Designing a nanobody against a Pseudovibrio DUF2190 family protein

The target is a DUF2190 family protein from Pseudovibrio: MAQNYIKSGERVTVVAGTGGAQSGKFYAVGAMSGISQTSAEEGDEYELDTTGGVYEYGKTGAQVWEQGVKLYYDEDTDTMTTTATDNTYAGVAEQPASVDATIGRIMLLRSF

The starting nanobody, numbered sequentially, is: QVQLQESGGGLVQAGGSLRLSCAASGNTISIAFVGWYRQAPGKEREFVAGITKRRTYYADSVKGRFTISRDNAKNTVYLQMNSLKPEDTAVYYCAAQLKGEWYLYWGQGTQVTVSS

The two are predicted to dock like this:
Amino acid sequence: MAQNYIKSGERVTVVAGTGGAQSGKFYAVGAMSGISQTSAEEGDEYELDTTGGVYEYGKTGAQVWEQGVKLYYDEDTDTMTTTATDNTYAGVAEQPASVDATIGRIMLLRSF
Amino acid sequence: QVQLQESGGGLVQAGGSLRLSCAASGNTISIAFVGWYRQAPGKEREFVAGITKRRTYYADSVKGRFTISRDNAKNTVYLQMNSLKPEDTAVYYCAAQLKGEWYLYWGQGTQVTVSS
């Protein structure tokens, strides 16, 4: 282990912005993004899982997910979508999801 | 809670047109997605068309023939169906997804029958 090692970067402590943070919800903090492990009021700390975790999350209706397709967070609907424009990259579909599914599985991946 | 009521179904000859309406009531301000789905007897339900604040979606089988649109003042979503084929015969359902809720509210359905 390198002498300058602090911890795994899979989960990071962040400060909640306007509206706080809710456990199980997706947040972006600068170029980082992920799913909060805890709830916090605005200004308090919460734990953000940024990569590697697989979660159920709301799926934008009308879309078919193929396994491995890129997924983006759409704050207008609070769902994951395959549409990149104006949305925040979140990861990939861990398994397929049918057109009428309202929940799908996302594997979080680090943004570029 | 949101309630949806479809209307506009009926019998039409192949090549004809129909317009379906999906009127929403209740918590309509939170609606984030409205979709049209259809189910023919003995078949699985399939997606037809959908609309969000910023986008429309179409199944490949209806692209170019059907158009989804919204009138926010009336809380109503429309499906304009042109160049109808016998294969379009089904019960058509509208469904809505509220922001932050991960399930669909369904209407009762309206029958569309396209005769050859």

All structures and changes in binding described here are computed predictions, not measurements.

1. What does F33Y+L104V do to the starting nanobody? Result: the variant is a poorer predicted binder, so the start remains the working design. Binder Phe33, in CDR1, originally rests against target Gly61 and Ala62, and binder Leu104, in CDR3, against target Thr102. With a hydroxyl added to one and the other shortened, the nanobody cannot be placed reliably, and either swap could be responsible.

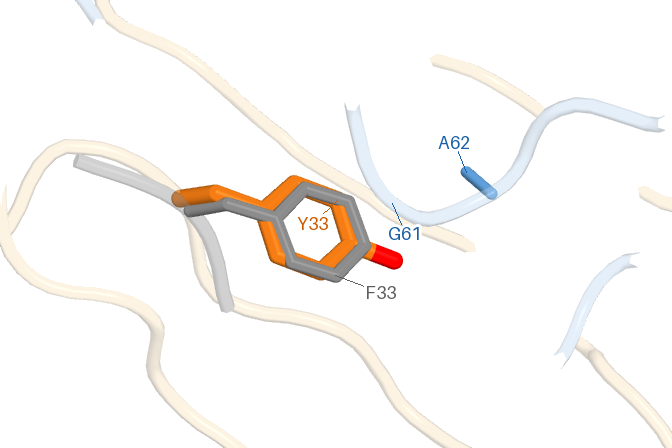
F33Y beside target Gly61 and Ala62, with the old side chain gray, the new one orange and target residues blue. Only one of the repeated predictions is pictured each time, with dashes for its possible hydrogen bonds; a bond that most other predictions lack is treated as absent in the text.

2. How does K53M+G100R fare? Result: the calculation disfavors it, and it is dropped. Binder Lys53, in CDR2, only grazes target Asp76, while binder Gly100, in CDR3, brushes target Lys25, Thr77 and Asp78. Losing a charge near an aspartate or crowding a glycine site could hurt, but the new complex is too uncertain to tell.

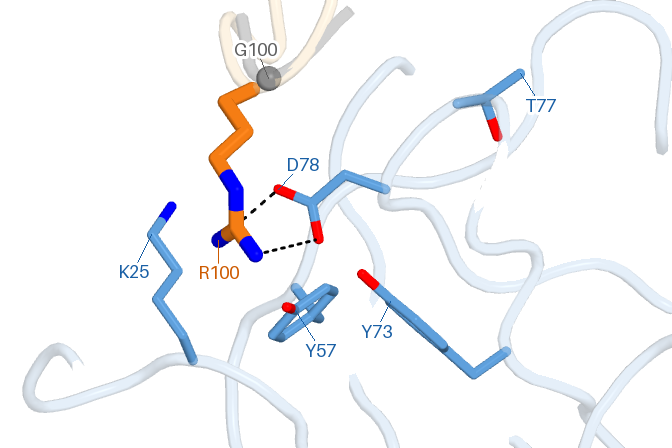
G100R with target Lys25, Thr77 and Asp78.

3. What happens with F33N+W102Y? Result: the pair is predicted to be severely damaging and is discarded. Binder Trp102, in CDR3, lies against target Tyr57, Gly58 and Ile103, and its backbone hydrogen-bonds to target Thr102. Tyrosine offers a smaller ring there, while asparagine removes the ring covering target Gly61 and Ala62. No dependable binding mode emerges, plausibly because so much packing surface disappears.

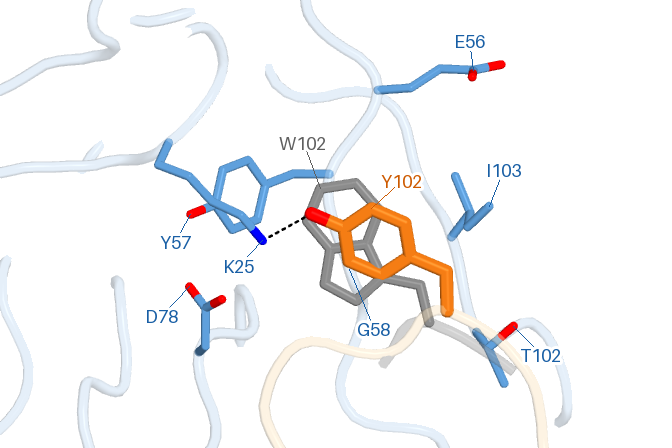
W102Y with target Tyr57, Gly58, Thr102 and Ile103.

4. Does R54K+Y57M, in CDR2, change anything? Result: it is predicted to be tolerated, about level with the working design, which stays. Binder Arg54 forms salt bridges with target Asp74, Asp76 and Asp86 and a hydrogen bond to Asn87; lysine keeps only the Asp76 bridge. Binder Tyr57 leans on target Ala62 and Gln63, whereas methionine finds no lasting partner. The contacts do not explain why these losses cost so little.

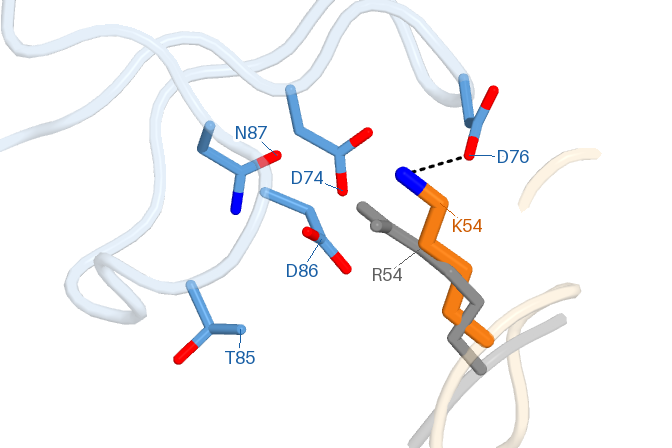
R54K among target Asp74, Asp76, Asp86 and Asn87.

5. What about R55K+L104V? Result: this variant is inferior by the score and is set aside. Binder Arg55, in CDR2, sits against target Thr83 and hydrogen-bonds to the backbone of Thr85. Lysine preserves the charge with less reach, and valine again shortens the side chain facing target Thr102. The modelled placement is unreliable, leaving the cause open.

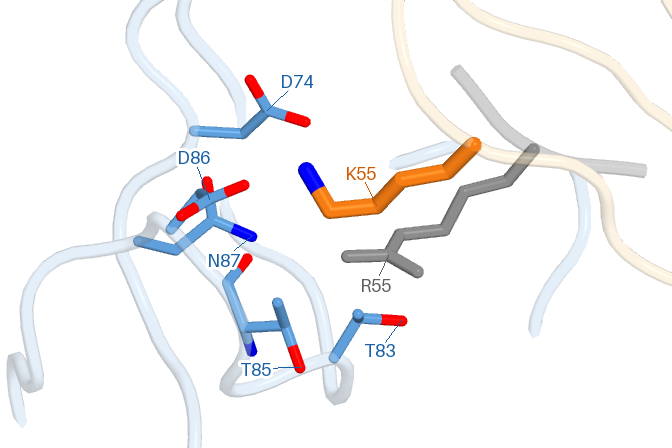
R55K near target Thr83 and Thr85.

6. Where does R55S+Q97R lead? Result: to a poorer predicted binder, which is not kept. Serine is probably too short to reproduce the contacts of binder Arg55 with target Thr83 and Thr85. In CDR3, binder Gln97 hydrogen-bonds to the backbone of target Lys59, so arginine might bring like charges together. There is no trustworthy structure to check either idea against.

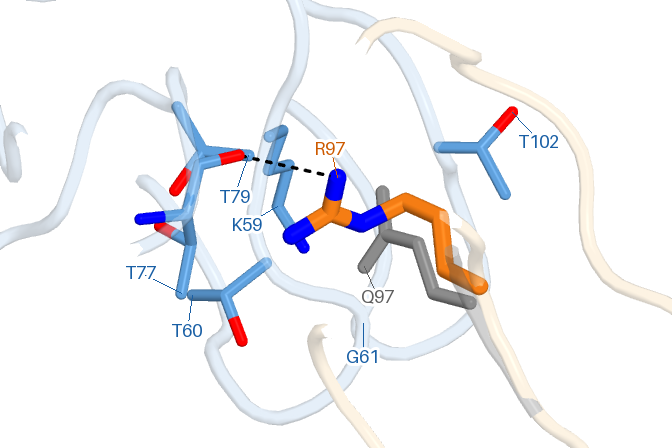
Q97R with target Lys59, Thr60 and Thr79.

7. How does the calculation treat Y57V+Y103W? Result: the pair is disfavored, leaving the working design unchanged. Valine removes the binder ring that meets target Ala62 and Gln63, while tryptophan enlarges a CDR3 residue that hardly reaches target Thr102. The variant settles into no clear position, so its new contacts are unknown.

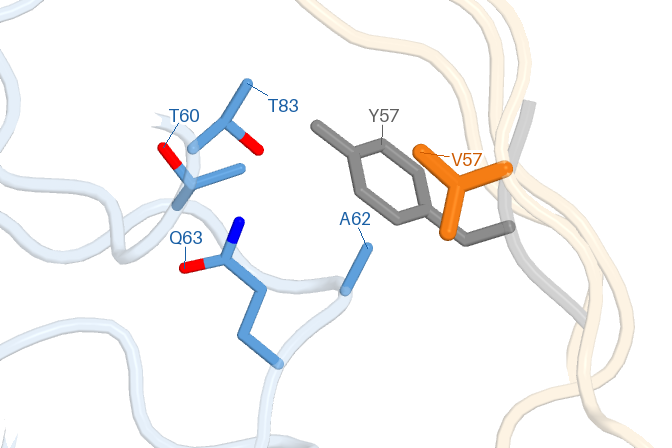
Y57V beside target Ala62 and Gln63.

8. What comes of F33Y+W102Y? Result: the combination is predicted to be damaging, and neither swap is kept. Both sites stay aromatic, yet the prediction yields no convincing complex. The setback is smaller than in round 3, which differs only in having asparagine at binder position 33. That suggests a ring suits target Gly61 and Ala62 better than a small amide does.

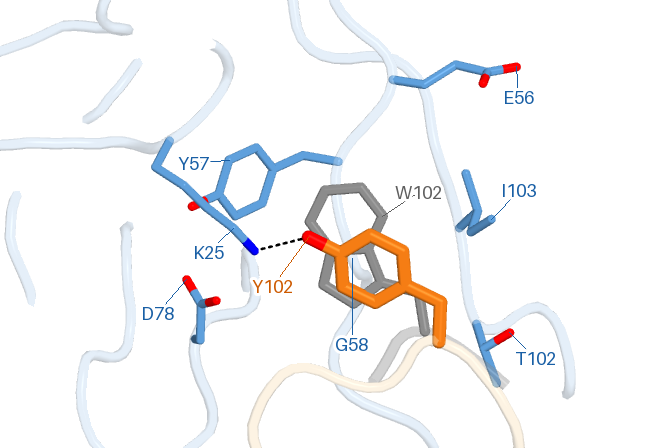
W102Y alongside target Tyr57, Gly58 and Ile103.

9. What is the effect of Q97M+Y103Q, in CDR3? Result: it is superior by the score and becomes the working design. Binder Met97 gives up glutamine's hydrogen bond to the target Lys59 backbone and only skims Lys59, Thr60, Thr79 and Thr102. Binder Gln103, like the tyrosine before it, scarcely meets target Thr102, and binder Lys99 stops packing against target Thr77. These contacts do not account for the gain, and neither swap can claim it alone.

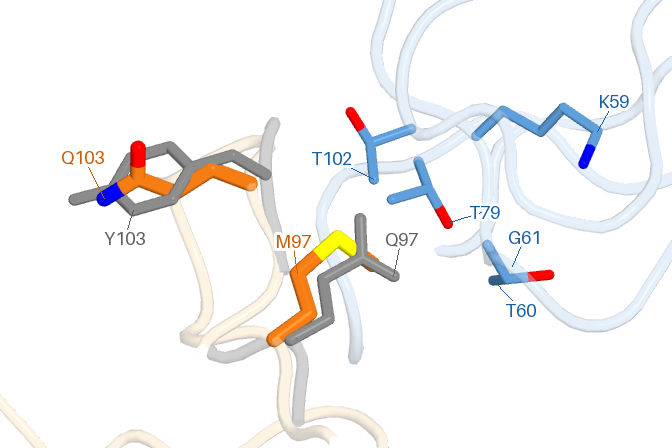
Q97M+Y103Q with target Lys59, Thr60, Thr79 and Thr102.

10. How does R54S+Y57R compare with this working design? Result: it is a far poorer predicted binder and is abandoned. Serine removes the charge that binder Arg54 presents to target Asp74, Asp76 and Asp86, and arginine replaces the ring on target Ala62. The docking becomes uncertain. Round 4 keeps a positive charge at 54 and is tolerated, hinting that charge matters here, although position 57 differs too.

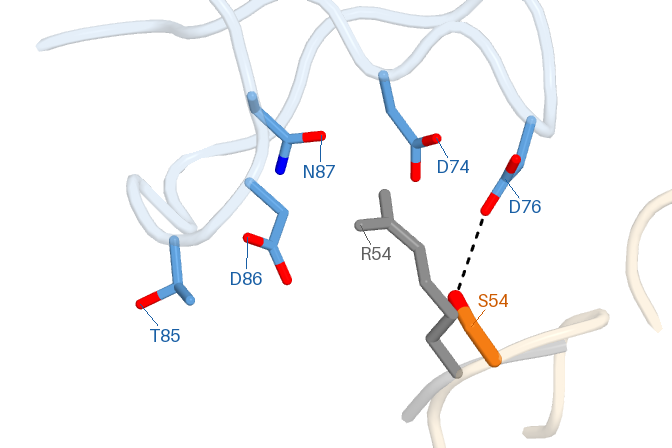
R54S among target Asp74, Asp76 and Asp86.

11. What does K53R+Y57A bring? Result: the variant is inferior by the score and goes no further. Binder Arg53 turns lysine's glancing contact with target Asp76 into a salt bridge, and binder Arg55 gains a bridge to target Asp74. Binder Ala57, however, only just reaches target Ala62, where tyrosine packs. Exposed salt bridges compete with water, and perhaps these cannot repay the lost packing.

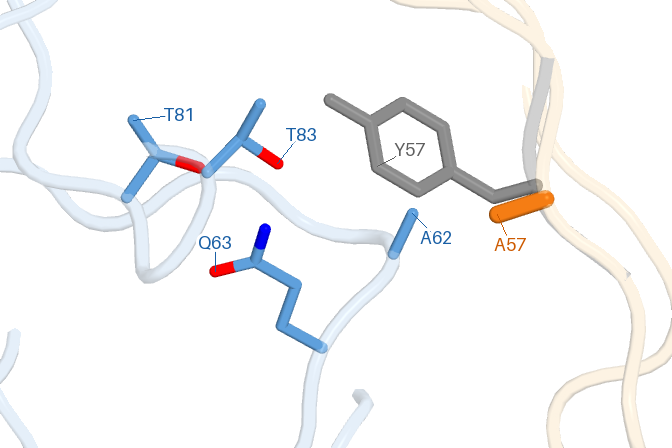
Y57A near target Ala62 and Gln63.

12. What follows from M97Y+G100N? Result: the calculation disfavors it, so binder Met97 and Gly100 stay. The tyrosine packs against target Thr79, which methionine only brushes, while asparagine retains just the Asp78 part of glycine's faint contact with the target. Elsewhere, binder Arg55 and Lys99 lose their packing on target Thr83 and Asp76, respectively. The added bulk may shift the nanobody enough to outweigh a local gain.

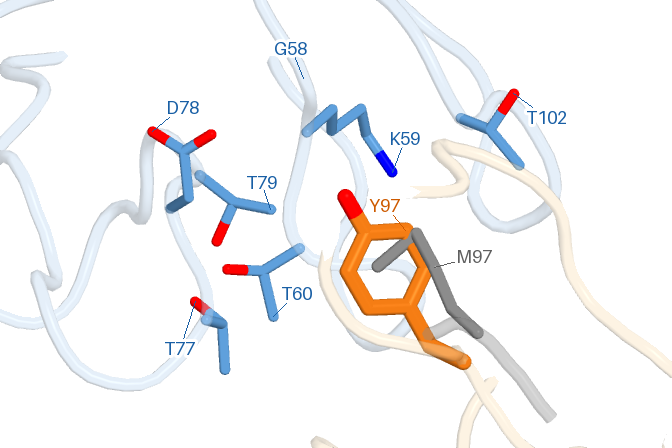
M97Y with target Lys59, Thr79 and Thr102.

13. How does F33L+L104K perform? Result: it is predicted to be damaging and is left behind. Leucine replaces the flat binder ring on target Ala62, and lysine puts a charge where binder Leu104 meets target Thr102. Target Asp100 is nearby, but without a well-defined complex there is no evidence that lysine pairs with it.

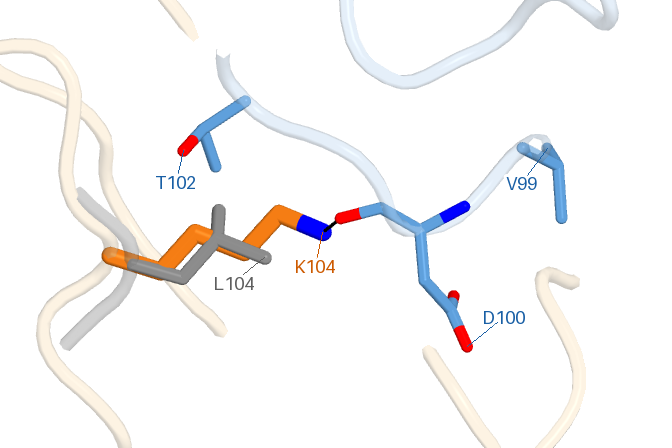
L104K near target Val99, Asp100 and Thr102.

14. What happens with T52Y+L104Y? Result: this is a far better predicted binder, and both swaps join the working design. In CDR2, binder Thr52 merely grazes target Thr77, whereas Tyr52 packs against target Thr60, Asp74 and Thr81 and hydrogen-bonds to Asp74 and Thr81. Binder Tyr104 keeps leucine's contact with target Thr102, adds packing on Asp100 and hydrogen-bonds to that residue's backbone. The charges also change partners: binder Lys53 now bridges to target Asp74 and Asp76, while binder Arg54 loses its salt bridges. Tyrosine probably suits these polar patches by combining a broad ring with a hydroxyl, though the contributions of the swaps cannot be separated.

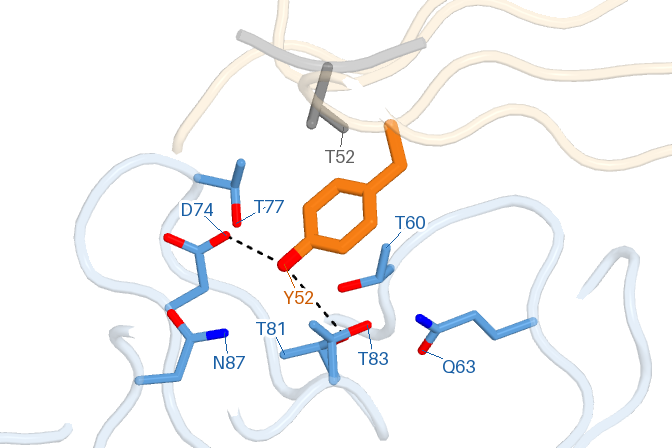
T52Y with target Thr60, Asp74 and Thr81.

15. Where does M97E+Y104P land? Result: it is far inferior by the score and is rejected. Binder Met97 by now rests on target Thr102, which binder Tyr104 also contacts. Glutamate brings negative charge toward an aspartate-rich surface, while proline constrains the backbone and cannot supply tyrosine's hydrogen bond to target Asp100. Either could explain why no reliable arrangement is found.

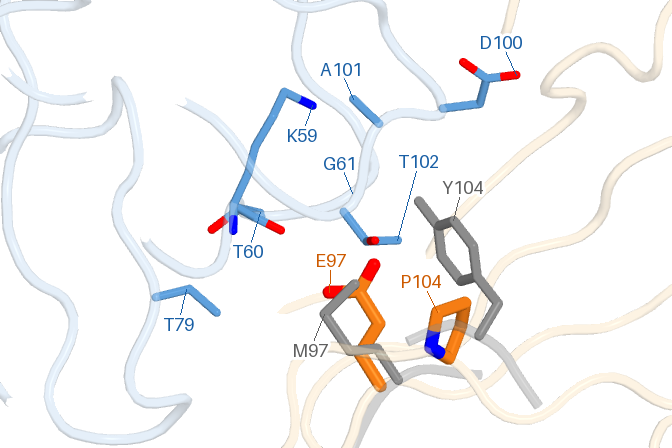
M97E+Y104P with target Lys59, Asp100 and Thr102.

16. What does K53I+R55N do? Result: the calculation strongly disfavors it, and the working design stands. Binder Ile53 still touches target Asp76 but cannot form lysine's salt bridges, and binder Asn55 loses arginine's hold on target Thr83. Binder Tyr52 also surrenders its hydrogen bonds to target Asp74 and Thr81, bonding to the Gly61 backbone instead. A restored bridge from binder Arg54 to target Asp76 does not rescue the variant. The replaced residues may therefore help position Tyr52 as well as making their own contacts.

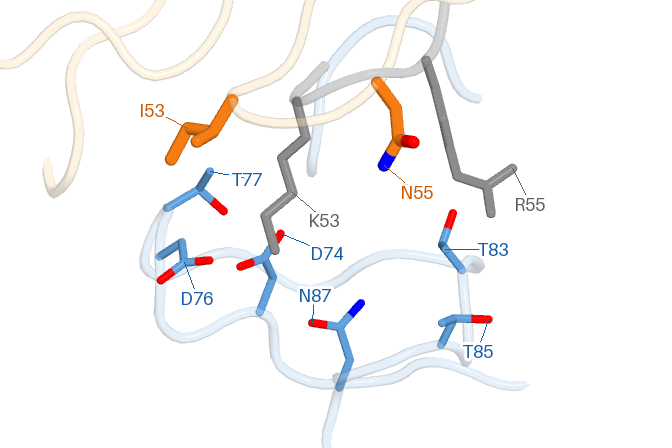
K53I+R55N with target Asp74, Asp76 and Thr83.

17. How does A32R+F33Y, in CDR1, turn out? Result: it is predicted to be advantageous and is carried forward. Binder Arg32 keeps alanine's contact with target Thr77 and engages Asp76 through packing, a salt bridge and a hydrogen bond to its backbone. Binder Lys53 loses its own bridge to that aspartate. Binder Tyr33 covers target Gly61 and Ala62 just as phenylalanine does. The new contacts belong to arginine, but no variant isolates its effect.

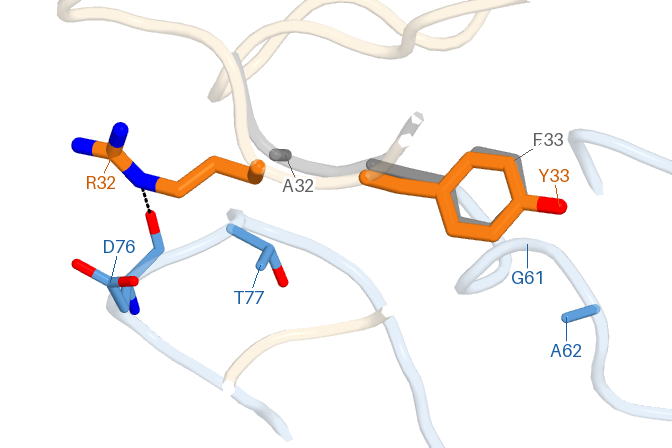
A32R+F33Y with target Gly61, Ala62, Asp76 and Thr77.

18. What about Y33T+Y57S? Result: the variant is a much poorer predicted binder, so both tyrosines remain. Binder Thr33 reaches target Gly61 but no longer Ala62. Binder Ser57 hydrogen-bonds to the target Ala62 backbone, replacing tyrosine's packing on Ala62 and Gln63 and its bond to Gln63. Binder Tyr104 also loses its bond to target Asp100. Hydroxyls without the rings seem insufficient to cover this target loop.

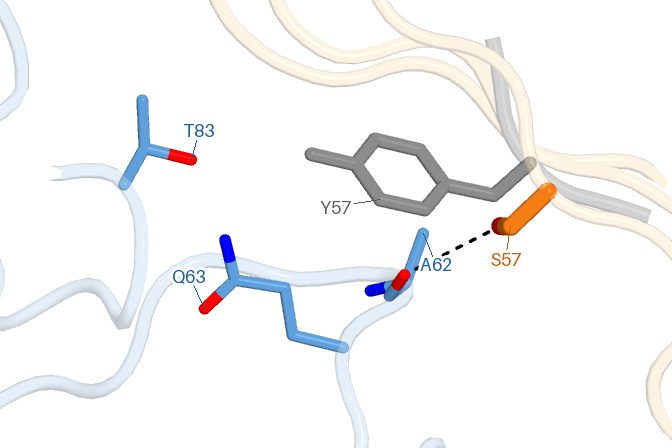
Y57S beside target Ala62 and Gln63.

19. What is the effect of W102Y+Y104L? Result: it is predicted to be highly damaging and is not adopted. Binder Trp102 spans target Tyr57, Gly58 and Ile103 and now also hydrogen-bonds to the Asp78 backbone, a geometry tyrosine may not match. Returning binder position 104 to leucine removes the hydroxyl available to target Asp100. The resulting complex is too uncertain to show which loss matters more.

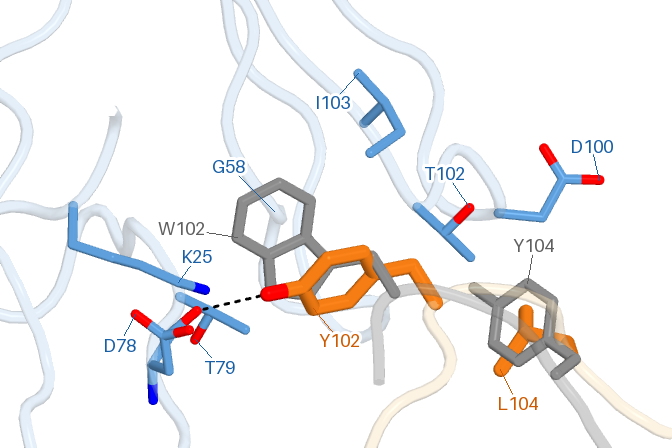
W102Y+Y104L with target Gly58, Asp78, Asp100, Thr102 and Ile103.

The best design overall carries A32R+F33Y+T52Y+Q97M+Y103Q+L104Y, from rounds 9, 14 and 17. It is a far better predicted binder than the start, with a confidently modelled interface.

Its sequence is: QVQLQESGGGLVQAGGSLRLSCAASGNTISIRYVGWYRQAPGKEREFVAGIYKRRTYYADSVKGRFTISRDNAKNTVYLQMNSLKPEDTAVYYCAAMLKGEWQYYWGQGTQVTVSS

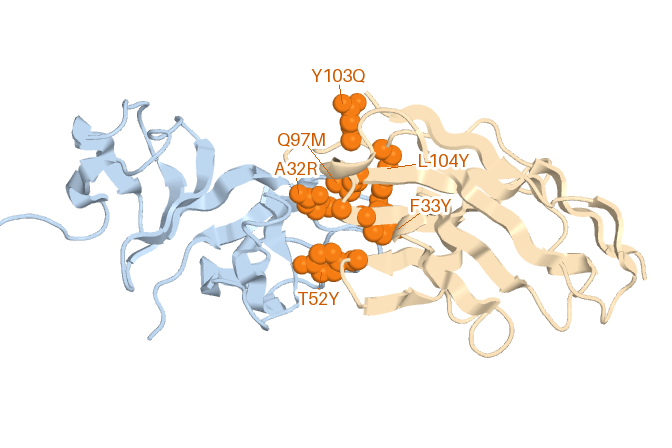
The whole final complex, with the target pale blue, the binder pale orange and side chains that differ from the start as orange spheres.

Against this target, the predictions favor large aromatic side chains, most of which also form hydrogen bonds. Binder Tyr52 engages target Thr60, Asp74 and Thr81; binder Tyr104 meets target Asp100 and Thr102; and binder Trp102 lies across target strand residues Tyr57, Gly58 and Ile103. Rings at binder positions 33 and 57 cover the target loop from Gly61 to Gln63. The binder's framework Phe47, never varied, adds packing on target Ala62 and Val99.

They also favor positive charge facing the acidic patch, with binder Arg32 at target Asp76 and binder Lys53 at target Asp74. The long side chains of binder Arg55 and Lys99 add packing nearby. Binder Met97 and Gln103 are favored as a pair, for no clear structural reason, and binder Gly100 ends up sharing a backbone hydrogen bond with target Thr77.

Because the swaps all come in pairs, the warnings are tentative. The predictions generally disfavor small side chains at binder positions 33 and 57, tyrosine in place of Trp102, valine, lysine or proline at 104, charged residues at 97, added bulk at 100, and stripping positive charge from CDR2. They favor keeping the aromatic packing intact and building salt bridges around it.